Student: Which surface of XisI, a bacterial protein, does this nanobody cover? Here are the starting sequences.

Target: MDRIVHYQNLIKHFFESYTSIWMAPPQPPYDIMLAFDDHHRQYMMRELGWTESRRIHRTILHVVLKNDKIWIEEDMTEDGIATYFLEQGVPRNDIVLGFQHPSMRPFTEFAVE

Nanobody: QVQLQESGGGLVQAGGSLRLSCAASGSISSGTIMGWYRQAPGKEREFVAAITSVGDTGYADSVKGRFTISRDNAKNTVYLQMNSLKPEDTAVYYCAVYGVASLSGQYWGQGTQVTVSS

The two are predicted to dock like this:
């Protein structure tokens, strides 16, 4: 299997599984929306809605495939999606924590770029 | 739940120094990053410096060589020594605590004003 196609499948599997956990009772007062773009290699999970008075409009996860690596641009999950990728056998050198400032990436034990 | 309290801000002349402190109360996991961000009026919040629990540091290019971040794990406190201050350093400085592998459970302080007069 092509490595990029394999990574795309891993990303989509996690996003669908995490959405199922999020939607289990008791549900939050707002929606979880998935956006998968295999052509541009962009994958996003958004939280959308309103509390009584505040707009909920935020990214839970944003993953990009670029330069043959998995870039994690946003990750608000408890354990981190990078932990899942490691459990699925993705090499640490194929994962970049994009939400960390570049000067801090050497200290994450993942790829710097 | 974690609460962050910054201190040490104030007014200083260009070329001067200030030392910011931020104490965290409550439970902090041992694998956290502590850091400083700043926001000037009309600008987006920007990264200044961060430090891991084992003392690895990162800096924005604009402050490298002038600012030094340090951390006292026993006190759950992070410090920012700011030397050779410039008017461009004027901003509200925010303390932050967050994880290495995700941003879940990140916390922000209320901010402390730093004003550098020319």
């Amino acid at each position: 299997m092509d490595r990029i196609v394999h990574y795309q499948n891993l990303i989509k599997h996690f996003f669908e599984s995490y959405t199922s956990i999020w939607m289990a009772p008791p549900q939050p007062p707002y929606d979880i929306m998935l956006a998968f773009d295999d052509h541009h290699r962009q994958y996003m999970m958004r939280e959308l809605g309103w509390t009584e008075s505040r707009r909920i409009h935020r990214t839970i996860l944003h993953v990009v495939l670029k330069n043959d690596k998995i870039w994690i641009e946003e990750d608000m999950t408890e354990d981190g999606i990078a932990t899942y990728f490691l459990e699925q056998g993705v090499p640490r050198n194929d994962i970049v924590l994009g939400f960390q400032h570049p000067s801090m990436r050497p200290f994450t034990e993942f790829a710097v770029e | 739940q974690v609460q962050l309290q910054e201190s040490g801000g104030g007014l200083v002349q260009a070329g001067g120094s200030l030392r910011l402190s931020c104490a965290a109360s409550g439970s902090i996991s041992s694998g956290t990053i502590m850091g400083w961000y700043r926001q000037a009026p009309g600008k987006e919040r920007e990264f200044v410096a961060a430090i891991t629990s084992v003392g690895d540091t990162g800096y924005a290019d604009s402050v490298k060589g002038r600012f030094t971040i340090s951390r006292d794990n026993a006190k759950n406190t992070v410090y920012l020594q700011m030397n050779s201050l410039k008017p461009e350093d004027t901003a509200v400085y925010y303390c932050a605590v967050y994880g290495v592998a995700s941003l879940s459970g990140q916390y922000w302080g209320q901010g402390t004003q730093v004003t550098v007069s020319s």

Tutor: It covers a patch of strands, loops and short helical stretches, where acidic residues lie beside methionines and phenylalanines. Every structure and binding outcome here is computed, not measured. Numbering runs sequentially along each chain, without an antibody scheme, and mutations are always in the nanobody.

Student: If we make S102V, in CDR3, do we lose predicted affinity?

Tutor: Yes, it falls sharply. Ser102 rests against target Asp75 and hydrogen-bonds to the backbone of target Thr77. Valine has no hydroxyl to make that bond, a likely cause, though the variant gives no reliable pose to inspect.

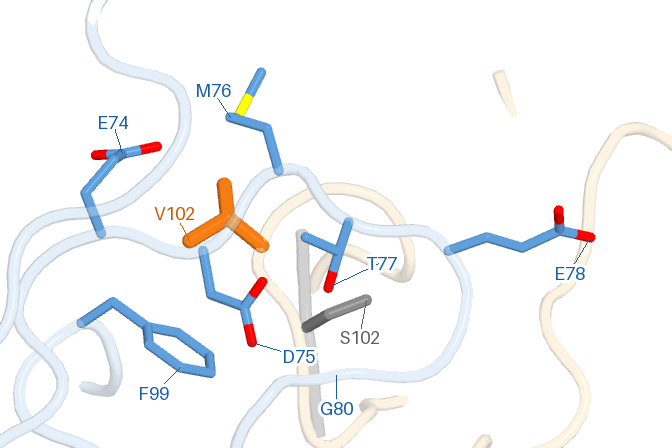
S102V near target Asp75 and Thr77, with the old side chain gray, the new one orange and target residues blue. Here and below, any dashes link polar atoms that lie close in one sampled model; the text follows the consensus of the predictions, so the two can differ.

Student: What's the binding verdict on L103Q, next door?

Tutor: Favorable: stronger predicted binding. Leu103 pairs backbone to backbone with target Asp75 and lies against target Met76 and Phe99. Glutamine keeps all that, reaches target Glu74 and adds a side-chain hydrogen bond to the Asp75 backbone. Its amide apparently uses a polar group that leucine cannot. This becomes the baseline.

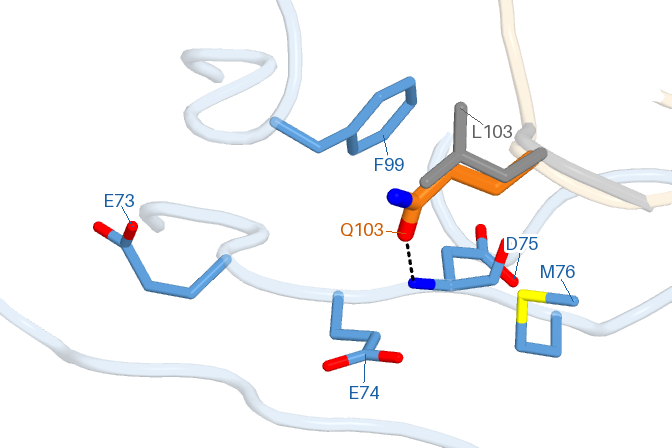
L103Q beside target Glu74, Asp75, Met76 and Phe99.

Student: Consider A50M+Y59M+G99K+S102N. Does it raise, lower, or preserve binding?

Tutor: It lowers predicted binding greatly. In CDR2, Met50 still meets target Met104, but position 59 loses its backbone hydrogen bond to target Ser103, and Asp56 leaves target Phe107. In CDR3, Lys99 keeps the backbone bond to target Gln100, while Asn102 trades the target's Thr77 backbone for that of Glu78. No single mutation can be blamed.

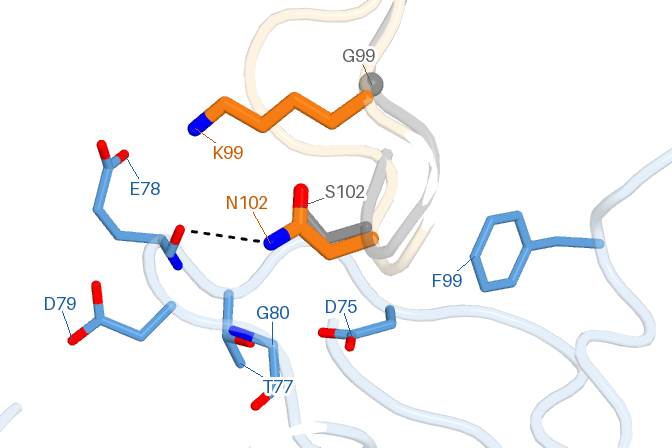
S102N and G99K near target Asp75, Thr77, Glu78 and Gly80.

Student: Suppose someone swapped in A101T. Would that be an upgrade?

Tutor: No, a large predicted downgrade, with no trustworthy pose. Ala101, in CDR3, only grazes target Asp75, Gly80, Leu97 and Phe99. A hydroxyl may be poorly accommodated beside those last two hydrophobic side chains.

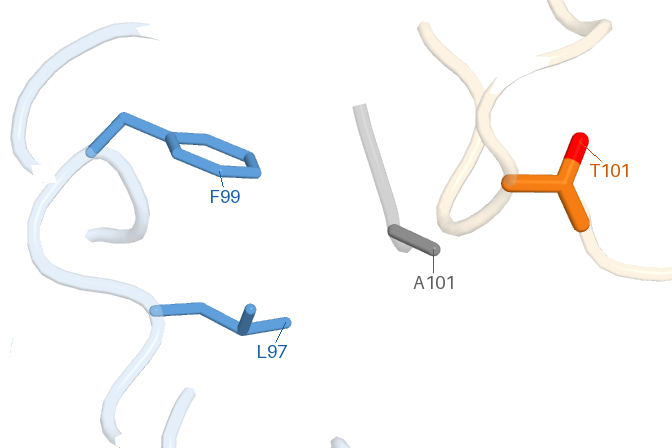
A101T laid onto the earlier design's pose, beside target Leu97 and Phe99.

Student: If we make A101I instead, do we lose affinity?

Tutor: No, the model says we gain it. Isoleucine reaches target Ala82 and Phe110, and neighboring Ser102 settles against target Asp75. Since isoleucine branches just as threonine does, the contrast suggests a site with spare room that favors nonpolar bulk. Ile101 joins Gln103 in the baseline.

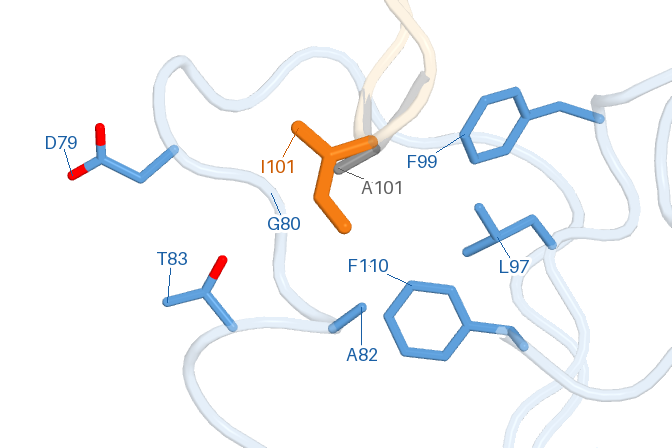
A101I among target Ala82, Leu97, Phe99 and Phe110.

Student: What's the verdict on S102T?

Tutor: Indifferent: no real predicted change. Threonine keeps the bond to the target's Thr77 backbone and adds one to that of Asp75, while nanobody Ser104 gains contact with target Met76. Threonine resembles valine in shape, so its tolerance points to the hydroxyl as what matters. The baseline keeps serine.

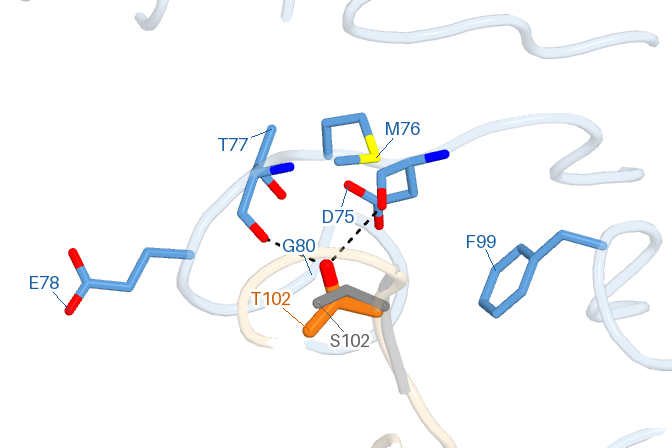
S102T beside target Asp75, Met76 and Thr77.

Student: Consider V100I, also in CDR3. Does it raise, lower, or preserve binding?

Tutor: It preserves it, by prediction. Both residues bond through their backbone to target Gln100 and rest on target Thr108. The extra carbon finds no new partner, and valine stays.

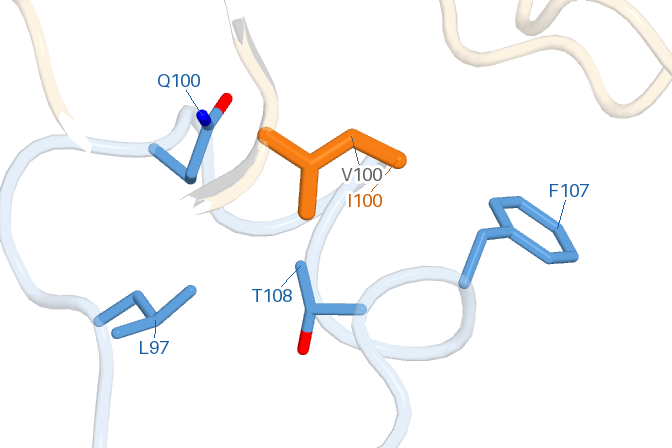
V100I near target Gln100 and Thr108.

Student: Would swapping in S104A be an upgrade?

Tutor: No, more of a wash in the model. Ser104 of CDR3 only skims the target from Asp75 to Glu78, as does alanine, so this hydroxyl seems dispensable.

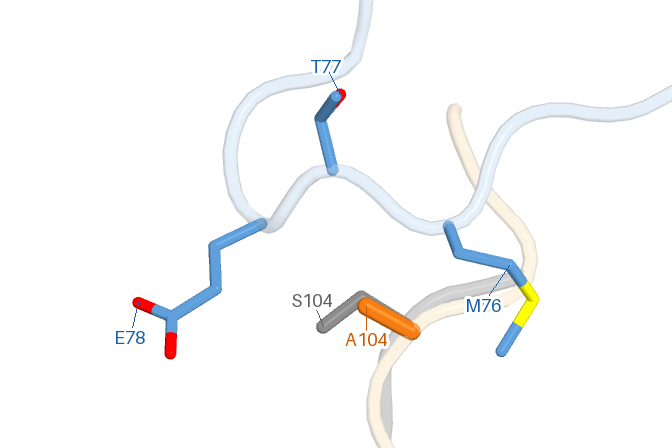
S104A alongside target Met76, Thr77 and Glu78.

Student: If we remove that side chain with S104G, do we lose affinity?

Tutor: No, predicted affinity is kept. Glycine forms a backbone-to-backbone hydrogen bond with target Thr77, and nanobody Ser102 gains a bond to the target's Glu78 backbone. Added flexibility might offset those bonds, but the contacts alone don't explain the tie. The baseline is unchanged.

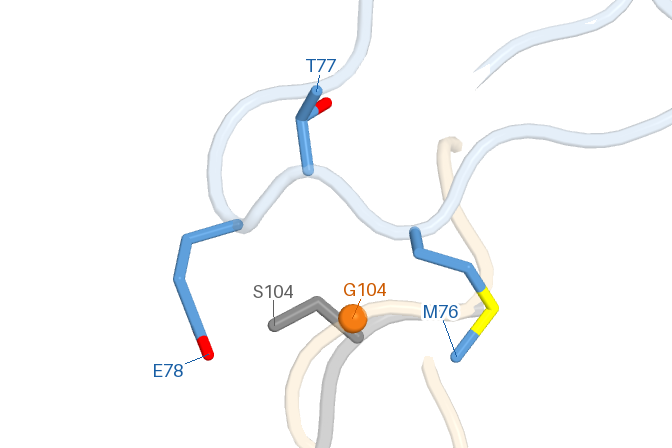
S104G alongside target Met76, Thr77 and Glu78.

Student: What's the verdict on V54K+G99R+V100I+S102T?

Tutor: Favorable: binding is predicted to strengthen. Arg99 keeps the backbone bond to target Gln100, and its long side chain bonds to the target's Glu78 backbone. Ile100 and Thr102 behave as they do singly, and position 54 in CDR2 has no lasting contact before or after. Target Met76 now touches nanobody Ser104 in place of Gln103.

Student: So is the arginine responsible?

Tutor: Plausibly, since V100I and S102T are each neutral alone and a positive charge should suit this acidic loop. But no variant isolates it. All four mutations enter the baseline.

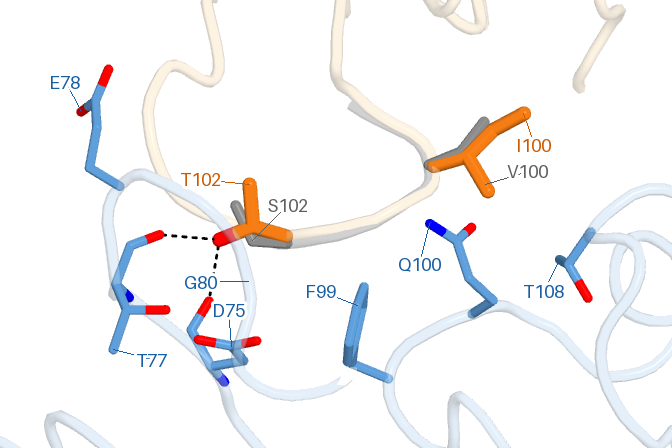
S102T and V100I near target Asp75, Thr77, Gln100 and Thr108.

Student: Consider I33L, in CDR1. Does it raise, lower, or preserve binding?

Tutor: It preserves predicted binding. Ile33 sits against target Met104, whereas leucine only brushes Met104 and target Gln100. A snug fit here appears not to be essential. Isoleucine stays.

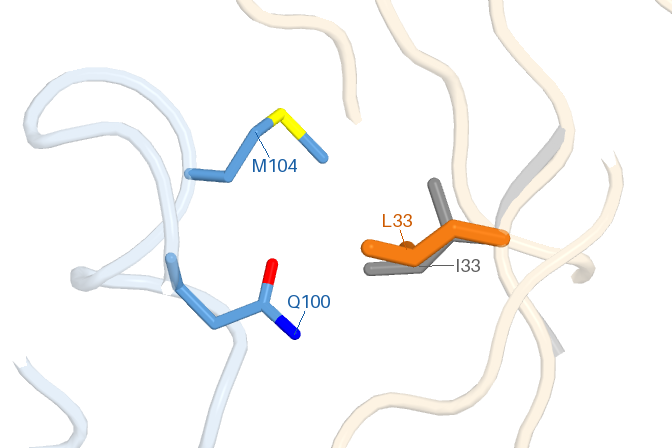
I33L near target Gln100 and Met104.

Student: Suppose someone swapped in I33Y+D56L+T102S+S104N. Would that be an upgrade?

Tutor: No, the prediction is about level. Tyr33 contacts target Gln100 and Met104 and bonds to the latter's backbone. Leu56 replaces aspartate against target Phe107. Asn104 bonds to the target's Met76 backbone and touches Thr77 and Glu78 beside it, while Ser102 keeps only the Thr77 bond. Nanobody Phe47 and Thr52 also gain contacts, with target Met104 and Phe107 respectively. More contact need not mean a better design, and the baseline stands.

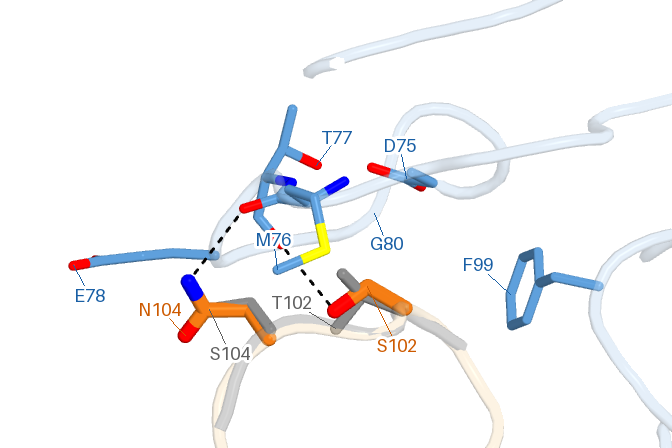
T102S and S104N near target Asp75, Met76, Thr77 and Glu78.

Student: If we make T57L+R99H+I101L+S104P, do we lose affinity?

Tutor: Yes, predicted affinity drops steeply. His99 loses arginine's bonds to target Glu78 and Gln100, Pro104 comes away from target Met76, and the unmutated Thr102 loses both its bonds to the target backbone. Leu101 still meets target Phe110, and position 57 in CDR2 remains peripheral. Proline may distort the loop, or histidine may be too short, but their effects can't be separated.

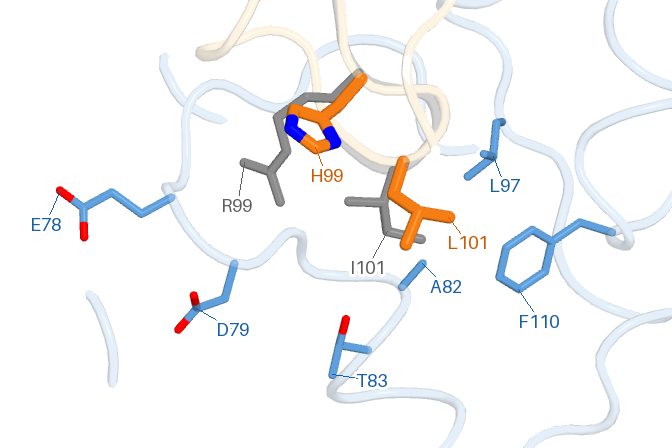
I101L and R99H near target Glu78, Ala82 and Phe110.

Student: What's the verdict on D56Y+T57S+R99L+T102R?

Tutor: Unfavorable: much weaker predicted binding, and no dependable pose. In the baseline, Asp56 touches target Phe107 and Thr57 makes only glancing contact. Leucine cannot reproduce Arg99's side-chain bond, and arginine may be too large where Thr102 meets the target backbone. Either could contribute, as could the CDR2 mutations.

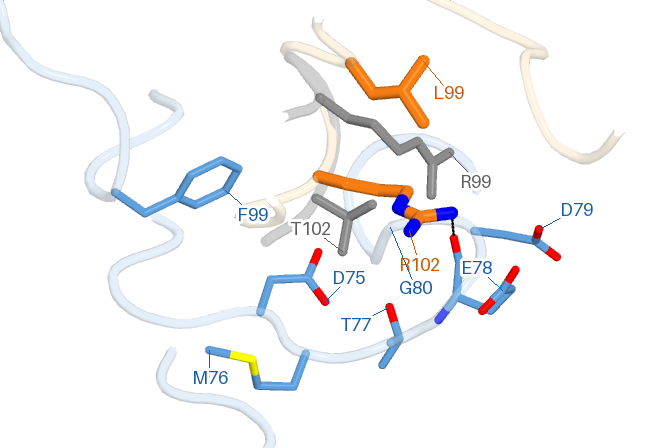
T102R and R99L near target Asp75, Thr77 and Glu78.

Student: Consider Y59F. Does it raise, lower, or preserve binding?

Tutor: The model has it preserved. Position 59 bonds to target Ser103 through its own backbone, which phenylalanine does equally well, so tyrosine's hydroxyl seems unnecessary. The baseline keeps Tyr59.

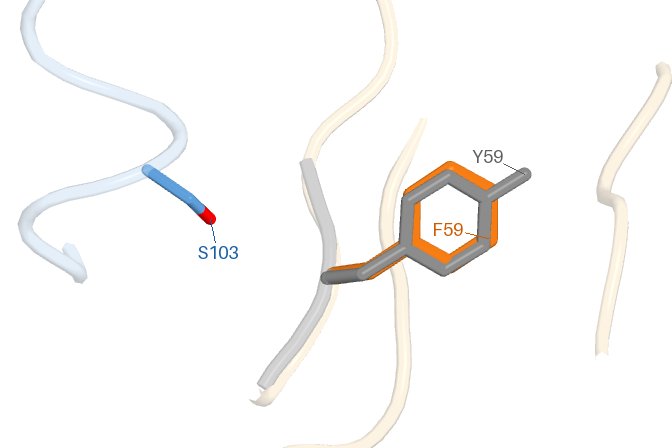
Y59F beside target Ser103.

Student: Would I101L on its own be an upgrade?

Tutor: No, a predicted wash, so isoleucine stays. Both side chains rest on target Phe110, suggesting that nonpolar bulk matters more than branching. It also makes leucine an unlikely sole cause of the drop with T57L+R99H+I101L+S104P.

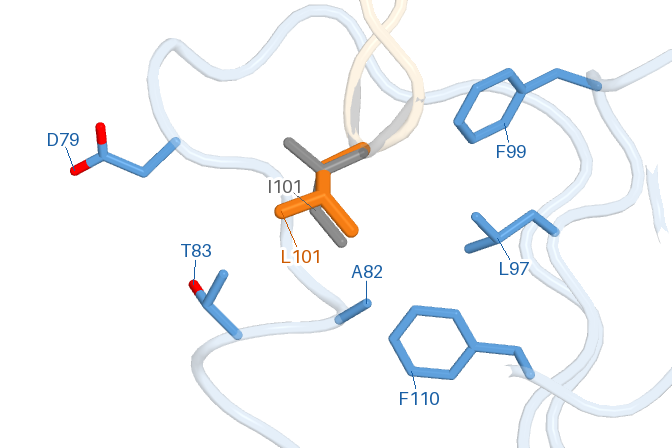
I101L among target Ala82, Leu97, Phe99 and Phe110.

Student: Which design comes out best overall?

Tutor: The one carrying V54K+G99R+V100I+I101 from A101I, together with S102T+L103Q. It is predicted to bind far better than the start, with a confidently modelled interface.

Final sequence: QVQLQESGGGLVQAGGSLRLSCAASGSISSGTIMGWYRQAPGKEREFVAAITSKGDTGYADSVKGRFTISRDNAKNTVYLQMNSLKPEDTAVYYCAVYRIITQSGQYWGQGTQVTVSS

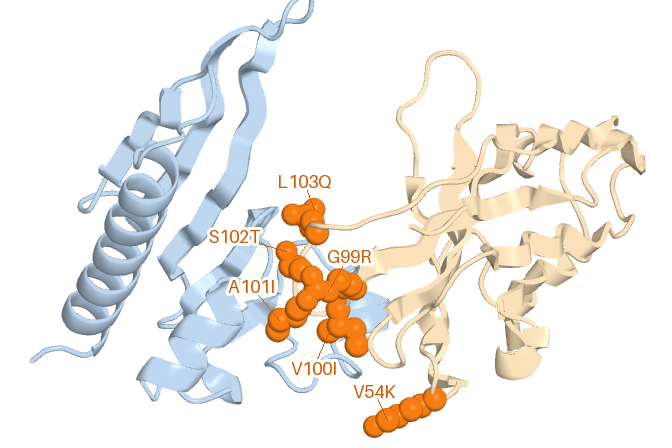
The whole final complex, with the target pale blue, the nanobody pale orange and side chains that differ from the start as orange spheres.

Student: So what does this target want from a binder?

Tutor: The predictions favor a CDR3 that hydrogen-bonds to the target backbone from Asp75 to Glu78 while reaching the hydrophobic surface nearby. On the nanobody, that means isoleucine or leucine at 101 against target Phe110, serine or threonine at 102 for target Thr77, and glutamine at 103 for target Asp75. Arginine at 99 fits, though its own contribution is unproven, and valine or isoleucine serves at 100, over target Thr108.

Nanobody residues 33, 47, 50, 56 and 59 cover the target's His101, Ser103, Met104 and Phe107, but no variant changing them improves the prediction. Position 104 accepts serine, alanine or glycine. The predictions argue against threonine at 101 and valine at 102. They also suggest caution with larger residues at 102, proline at 104 and replacing Arg99, although those appear only in combinations.